# Side-chain substitutions in a minibinder designed against CheD

The target was the probable chemoreceptor glutamine deamidase CheD from Campylobacterales.

Target sequence: MKQKIIYSEQFYVTADPHEEIVTVLGSCVAVCLWDTKNKICGMNHYLLPLWNGNGLQSLKFGNISTEKMIQAMFTAGASKRHTVAKIFGGALININEEFSVGPRNVQIAKDVLQEYKIPIISQDTGGPSGRKVYFSNEDGSAYIKYSKNS

Starting binder sequence: QDDNDGNWDEIYDVKIAFREIADPNGEPYKVIFNRNSLEKAERAIKRVVKRILSTGKFKILYIKLKKVR

Structure prediction before any mutation:
Amino acid sequence: MKQKIIYSEQFYVTADPHEEIVTVLGSCVAVCLWDTKNKICGMNHYLLPLWNGNGLQSLKFGNISTEKMIQAMFTAGASKRHTVAKIFGGALININEEFSVGPRNVQIAKDVLQEYKIPIISQDTGGPSGRKVYFSNEDGSAYIKYSKNS
Amino acid sequence: QDDNDGNWDEIYDVKIAFREIADPNGEPYKVIFNRNSLEKAERAIKRVVKRILSTGKFKILYIKLKKVR
Repeated sequence: MKQKIIYSEQFYVTADPHEEIVTVLGSCVAVCLWDTKNKICGMNHYLLPLWNGNGLQSLKFGNISTEKMIQAMFTAGASKRHTVAKIFGGALININEEFSVGPRNVQIAKDVLQEYKIPIISQDTGGPSGRKVYFSNEDGSAYIKYSKNS
Repeated sequence: QDDNDGNWDEIYDVKIAFREIADPNGEPYKVIFNRNSLEKAERAIKRVVKRILSTGKFKILYIKLKKVR
């Protein structure tokens, strides 16, 4: 498998069946999209849930990142009818983010996906541990290695 | 035969958690995959578990199978 590593404020879309997309998550969230028919996948990585209209739009915001990745999937040839989603991350690992970020990052992903009528077929979110996620366009599978948080 | 052939009107989600035997206090691993029939999901579970166990280095923590569509 060829690996494409993405960091916060990035997304990547591929139609190569031999690529997997990799990212590391704490309280941040990755939405993984997979077109089951056309074999196209995408992953994003965002830090904050909602762009509220103040300041510049940025991929650090979950609604912006997820919407732009969905549009990139369609531009790459994915069909809305066959695209499904998985959600990863949103850990409760930083005391300063415990009440405000992880769960809200997960919820904004759910809200955007619901608006686009993209079903969420799996999730692995919350909890005390960070995650390294490998998302494969071979079959839409995910591999997760958890990490201890201090 | 390709396990991903056919229509995806039904979707089964499989999660398998496993850990290194040599690191019993270490963090687990999880693999998550999907199939479009129960029979295919069950066959895939057997193959994946066999592969995880093949080196003698890992043990299975749990297997979850759910119809999601």

Binding was never measured; all structures and outcomes described here are computed predictions.

## 1. p.Ile32Val and p.Phe33Leu

Substituting p.Ile32Val and p.Phe33Leu in the binder's second strand was predicted to be harmful relative to the starting design, which remained the baseline. Valine kept the backbone hydrogen bond to target Ala142 but, being one carbon shorter, lost contact with target Phe88. Binder residue 33 only grazed target Ser141 in either form. Lost hydrophobic packing was a plausible cause, although the substitutions were not separated.

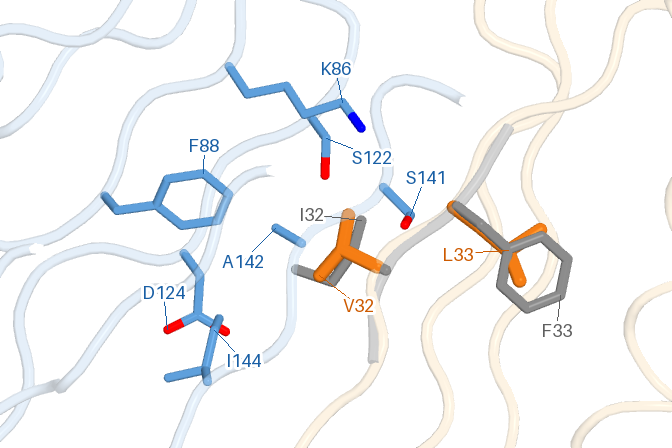
Binder substitutions p.Ile32Val and p.Phe33Leu, with old side chains in gray, new ones in orange and target residues, including Phe88, Ser141 and Ala142, in blue. Throughout, dashed lines are the polar contacts of just the one model drawn; the text follows the consensus of the predictions, so the two can differ.

## 2. p.Ile32Asp and p.Val68Leu

The combination of p.Ile32Asp with p.Val68Leu, in the third strand, was predicted to be very harmful. Binder Asp32 exchanged the contact with target Phe88 for a salt bridge to Lys86, a hydrogen bond to Ser122 and packing against Ala142. Binder residue 68 still met target Ile121. The new polar bonds may not have repaid the cost of stripping water from a carboxylate.

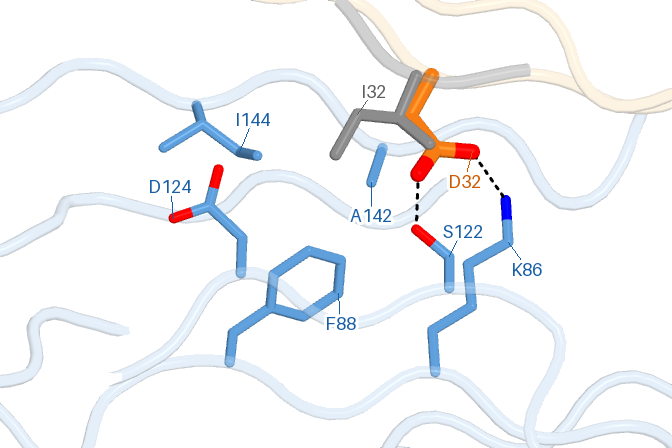
The p.Ile32Asp substitution beside target Lys86, Phe88 and Ser122.

## 3. p.Tyr29Gln

On its own, p.Tyr29Gln in the second strand was predicted to be harmless, but it offered no gain and was not kept. The tyrosine had rested against target Tyr143 and Lys145. Glutamine lost the lysine contact while staying against Tyr143 and adding a hydrogen bond to it, which suggested a roughly even exchange.

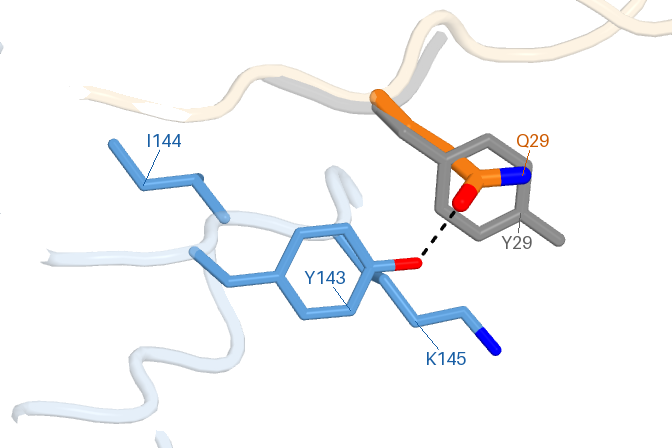
The p.Tyr29Gln substitution with target Tyr143, Ile144 and Lys145.

## 4. p.Phe18Tyr and p.Ile32Val

A strongly harmful effect was predicted when p.Phe18Tyr, in the first strand, accompanied p.Ile32Val. Valine again fell short of target Phe88. In addition, binder Tyr18 scarcely reached target Tyr143, against which the phenylalanine had packed, and binder Tyr29 lost contact with the same ring. Loosening two sites at once could explain why this variant fared worse than the first.

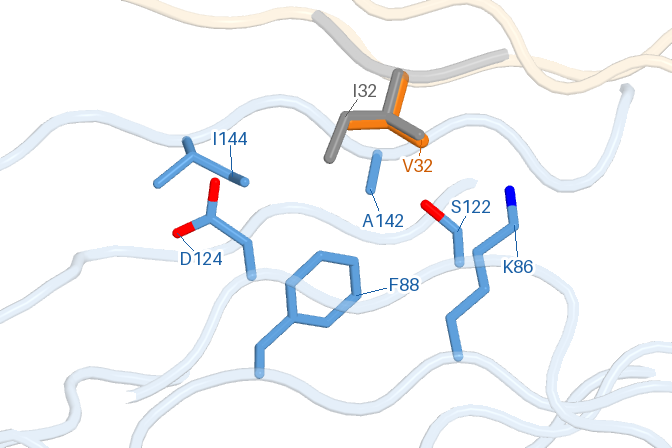
The p.Ile32Val substitution near target Phe88 and Ala142.

## 5. p.Trp8Gln and p.Tyr29Glu

The variant carrying p.Trp8Gln, in the N-terminal loop, and p.Tyr29Glu was predicted to be very harmful. Binder Trp8 had lain against target Trp34 and Thr36, whereas glutamine found no stable partner. Binder Glu29 made the same contacts as the harmless Gln29. This cast suspicion on the loss of the indole ring, though the added negative charge may also have mattered.

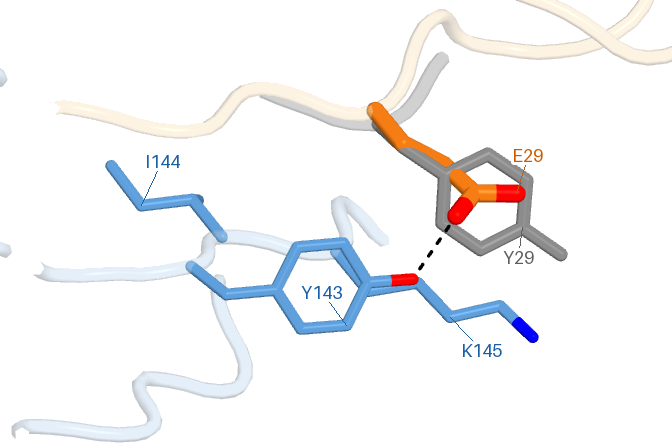
The p.Tyr29Glu substitution alongside target Tyr143 and Lys145.

## 6. p.Ile32Ala

The single substitution p.Ile32Ala was predicted to be severely harmful. The binder could no longer be placed reliably on the target, so no new contacts could be interpreted. Alanine lacks the bulk with which isoleucine reached target Phe88 and is less inclined to form a strand, and either shortcoming might have undermined the interface.

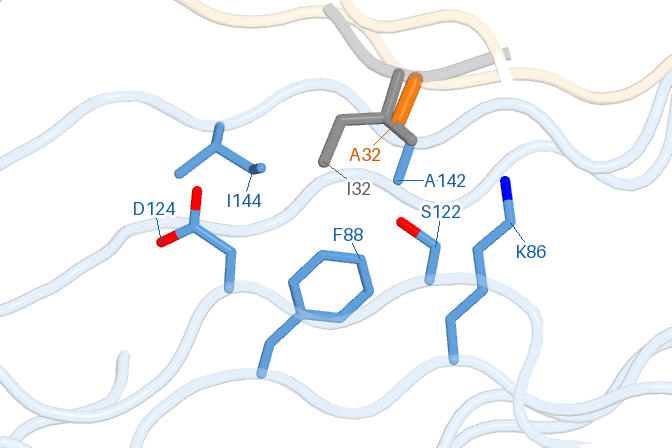
The p.Ile32Ala substitution with target Phe88, Ala142 and Ile144.

## 7. p.Ile11Trp and p.Ile32His

Together, p.Ile11Trp in the first strand and p.Ile32His were predicted to be harmful. Binder Trp11 kept the contact with target Ile121 and extended to Thr36 and Val84. The histidine still touched target Phe88, reached Ile144 and formed hydrogen bonds with Ser122 and Asp124. However, binder Trp8 lost both of its target partners, perhaps crowded out by the new tryptophan. Gains at the substituted positions thus came with losses elsewhere.

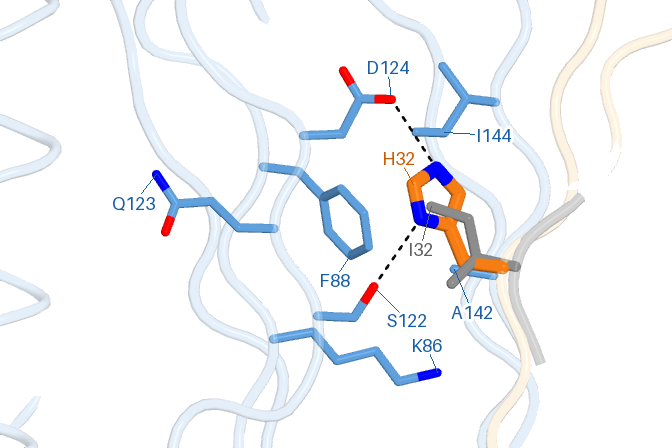
The p.Ile32His substitution among target Phe88, Ser122, Asp124 and Ile144.

## 8. p.Asn4Gln and p.Ala44Gly

Pairing p.Asn4Gln, in the N-terminal loop, with p.Ala44Gly, in the first helix, was predicted to be helpful, and both entered the baseline. Binder Asn4 had touched target Asp139; glutamine, longer by one methylene group, also reached target Trp34. Binder residue 44 had no persistent target contact before or after. The added reach was a possible explanation, but neither substitution could be credited alone.

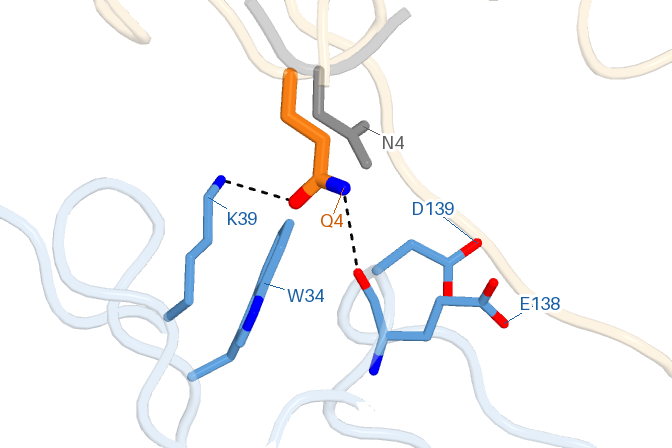
The p.Asn4Gln substitution near target Trp34, Lys39 and Asp139.

## 9. p.Ile32Trp

Against the new baseline, p.Ile32Trp was predicted to be highly harmful. Tryptophan retained the contacts with target Phe88 and Ala142 and added Asp124 and Ile144. Meanwhile, binder Lys15 lost its hydrogen bond to the backbone of target Gln123, and binder Glu27 parted from target Ser147. The ring may have been too large to fit without disturbing the surrounding interface.

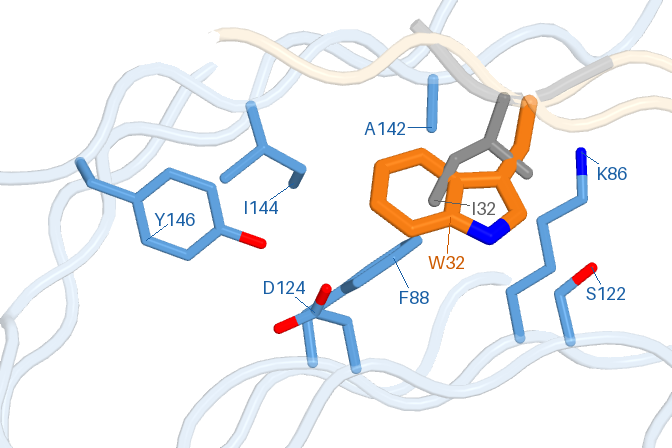
The p.Ile32Trp substitution with target Phe88, Asp124 and Ile144.

## 10. p.Lys15Arg and p.Val68Ile

For p.Lys15Arg, in the first strand, combined with p.Val68Ile, the predicted effect was very harmful. Arginine preserved the hydrogen bond to target Gln123 and gained a salt bridge with Asp124. Yet binder Ile68 only brushed target Ile121, where valine had packed, and binder Ile32 lost contact with target Phe88. Chemically conservative changes had apparently traded useful nonpolar packing for a less valuable charge pair.

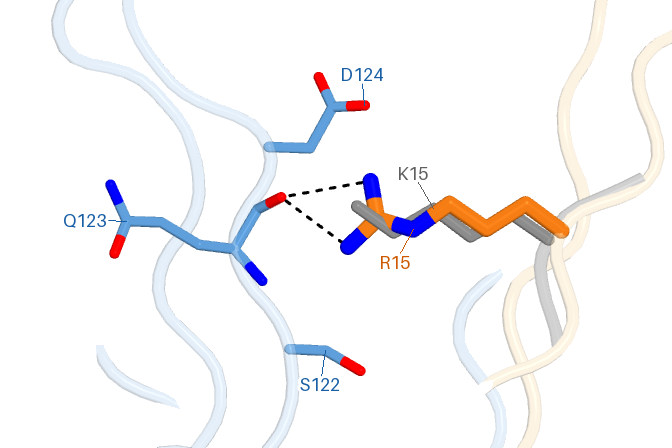
The p.Lys15Arg substitution beside target Ser122, Gln123 and Asp124.

## 11. p.Gln4Ser and p.Tyr29Val

Introducing p.Gln4Ser with p.Tyr29Val was predicted to be strongly harmful. The short serine lost target Trp34 and Asp139 and made only marginal contact with Lys39. The valine still met target Lys145, but neither it nor binder Phe18 packed against target Tyr143. Uncovering that ring, which the harmless Gln29 had kept in contact, may have compounded the loss in the loop.

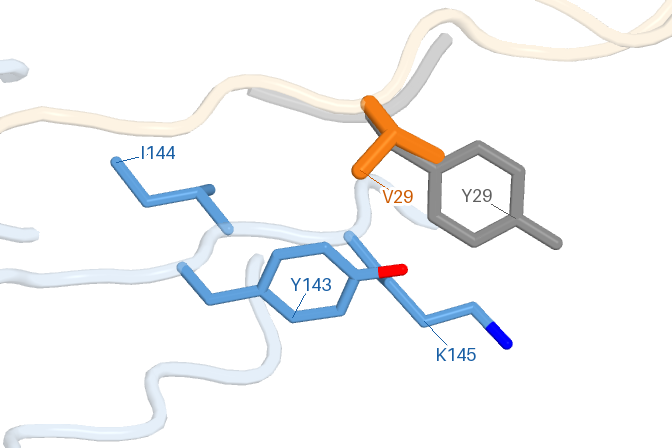
The p.Tyr29Val substitution with target Tyr143 and Lys145.

## 12. p.Gln1Arg and p.Phe33His

The substitutions p.Gln1Arg, at the N terminus, and p.Phe33His were jointly predicted to be very harmful. Binder residue 1 made no lasting target contact in either form. In this baseline binder Phe33 lay against target Ser141, which histidine hardly reached. So small a change in contacts did not explain the size of the effect.

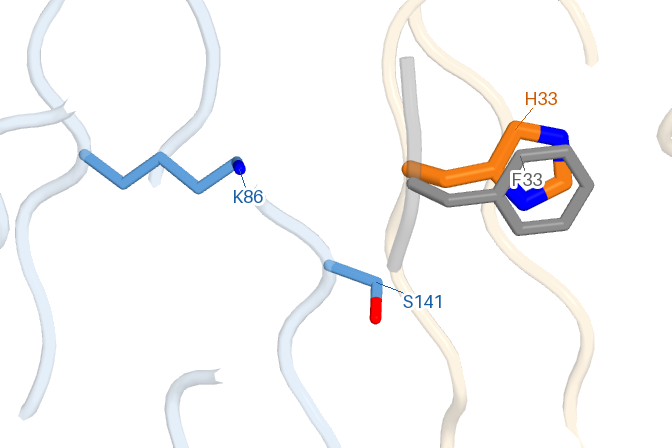
The p.Phe33His substitution near target Lys86 and Ser141.

## 13. p.Trp8His and p.Asn34Glu

Combining p.Trp8His with p.Asn34Glu, in the second strand, was predicted to be highly harmful. Binder Asn34 had formed a hydrogen bond with target Lys86 and touched Ile121. Glutamate made a salt bridge with that lysine, kept Ile121 and added target Trp34. Binder His8, like Gln8 earlier, had no stable hold on the target. Losing the tryptophan may have outweighed the new contacts, although a cost from glutamate could not be excluded.

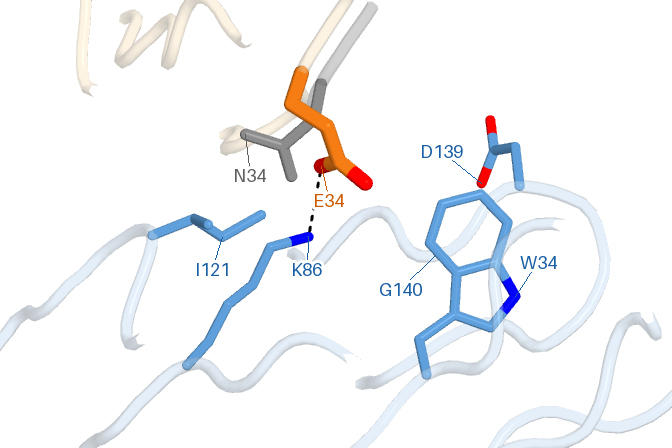
The p.Asn34Glu substitution among target Trp34, Lys86 and Ile121.

## 14. p.Trp8Met

Made alone, p.Trp8Met was predicted to be harmful. Methionine settled against target His82 and Val84 instead of Trp34 and Thr36. This variant isolated binder position 8 and suggested that a flexible hydrophobic chain could not replace the broad, flat surface of the indole.

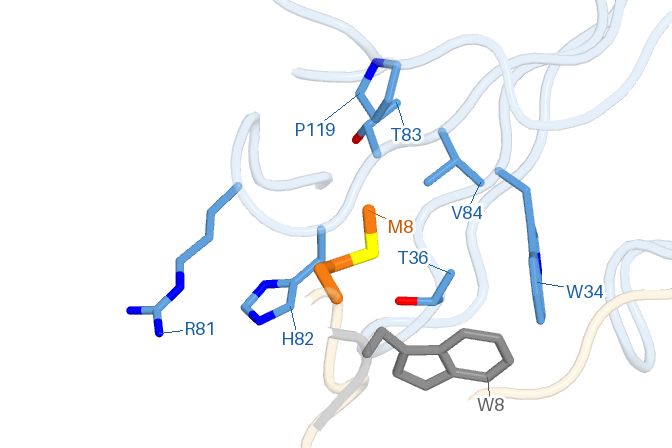
The p.Trp8Met substitution with target Trp34, Thr36, His82 and Val84.

## 15. p.Glu27Ile

In the loop preceding the second strand, p.Glu27Ile was predicted to be harmful. Glutamate had run along target Tyr146, Ser147 and Lys148, and isoleucine kept the tyrosine and serine contacts but lost the lysine. An acidic side chain probably suited the nearby positive charge better, although no salt bridge had been modelled between them.

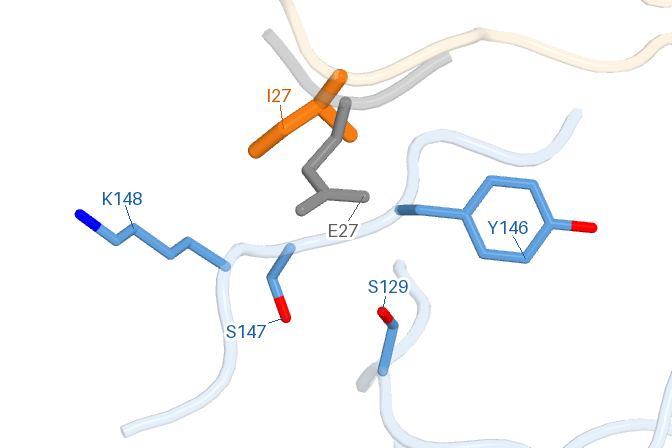
The p.Glu27Ile substitution alongside target Tyr146, Ser147 and Lys148.

## 16. p.Lys30Met

In the second strand, p.Lys30Met was predicted to be helpful and was added to the baseline. The lysine had formed a salt bridge with target Asp124 and a hydrogen bond with Tyr146. Methionine gave up both, while keeping the backbone hydrogen bond to target Ile144 and the packing against Tyr146. An uncharged chain of similar length may have covered the aromatic ring without the cost of partly burying a charge.

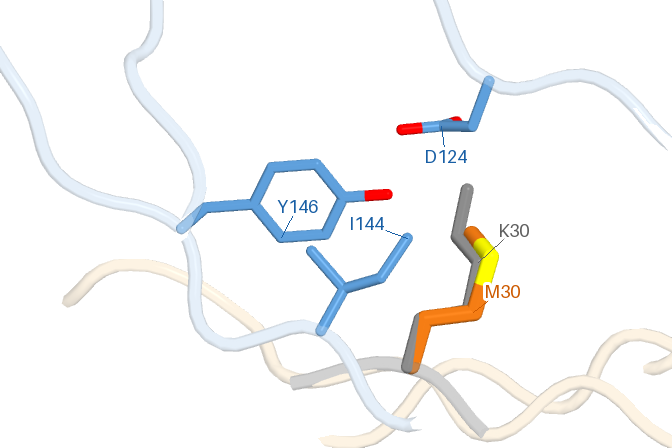
The p.Lys30Met substitution beside target Asp124, Ile144 and Tyr146.

## 17. p.Met30Val and p.Ile32Leu

The pair p.Met30Val and p.Ile32Leu was predicted to be harmful and was not retained. Valine kept the same partners as methionine, while leucine maintained contact with target Phe88 and added packing against Ala142 and Ile144. Binder Lys15 also gained a salt bridge with target Asp124. The contacts therefore did not account for the decline.

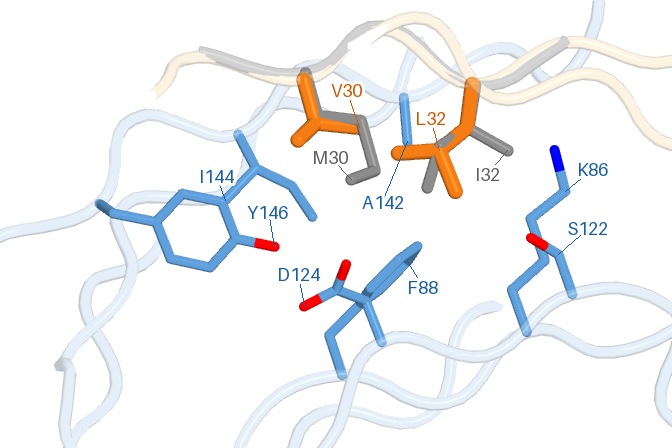
The p.Met30Val and p.Ile32Leu substitutions with target Phe88, Ala142, Ile144 and Tyr146.

## The resulting design and the preferences of CheD

The best design carried p.Asn4Gln, p.Lys30Met and p.Ala44Gly. It was predicted to be far better than the starting binder, and its interface was modelled with confidence.

Final binder sequence: QDDQDGNWDEIYDVKIAFREIADPNGEPYMVIFNRNSLEKAERGIKRVVKRILSTGKFKILYIKLKKVR

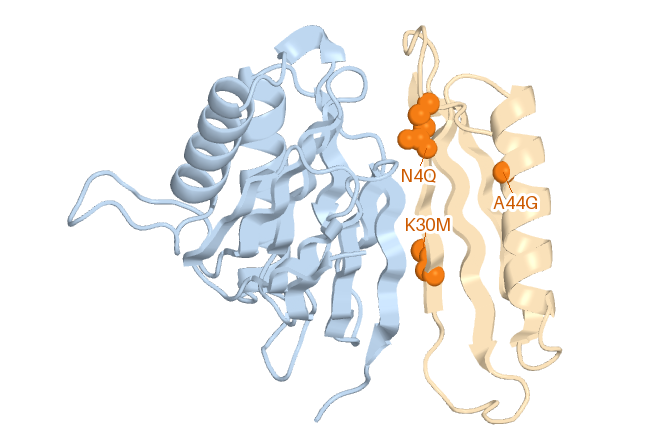
The final complex, with CheD in pale blue, the binder in pale orange and the side chains that differ from the start as orange spheres.

The predictions favored a binder that paired with a target strand, through backbone hydrogen bonds from binder Pro28, Met30 and Ile32 to target Tyr146, Ile144 and Ala142, respectively. At binder position 32, they favored isoleucine against target Phe88: alanine and tryptophan were each very harmful alone, and every paired variant that replaced it also declined. At position 30, they preferred uncharged methionine to lysine.

Around this core, the predictions favored a large aromatic residue, tryptophan, at binder position 8 against target Trp34 and Thr36, and glutamate at position 27 beside target Lys148. Target Tyr143 was best served by binder Phe18 together with tyrosine or glutamine at position 29. Support was less direct for residues changed only in pairs: binder Gln4 against target Trp34, the aliphatic binder Ile11 and Val68 against target Ile121, binder Phe33 beside target Ser141, and binder Lys15 and Asn34 as hydrogen-bond partners of target Gln123 and Lys86.

The predictions argued against resizing binder Ile32, replacing or dislodging binder Trp8, and uncovering target Tyr143. Every variant that gained a salt bridge fared worse, while one that gave up a salt bridge improved, so the predictions favored closely fitting nonpolar contacts over additional charge pairs.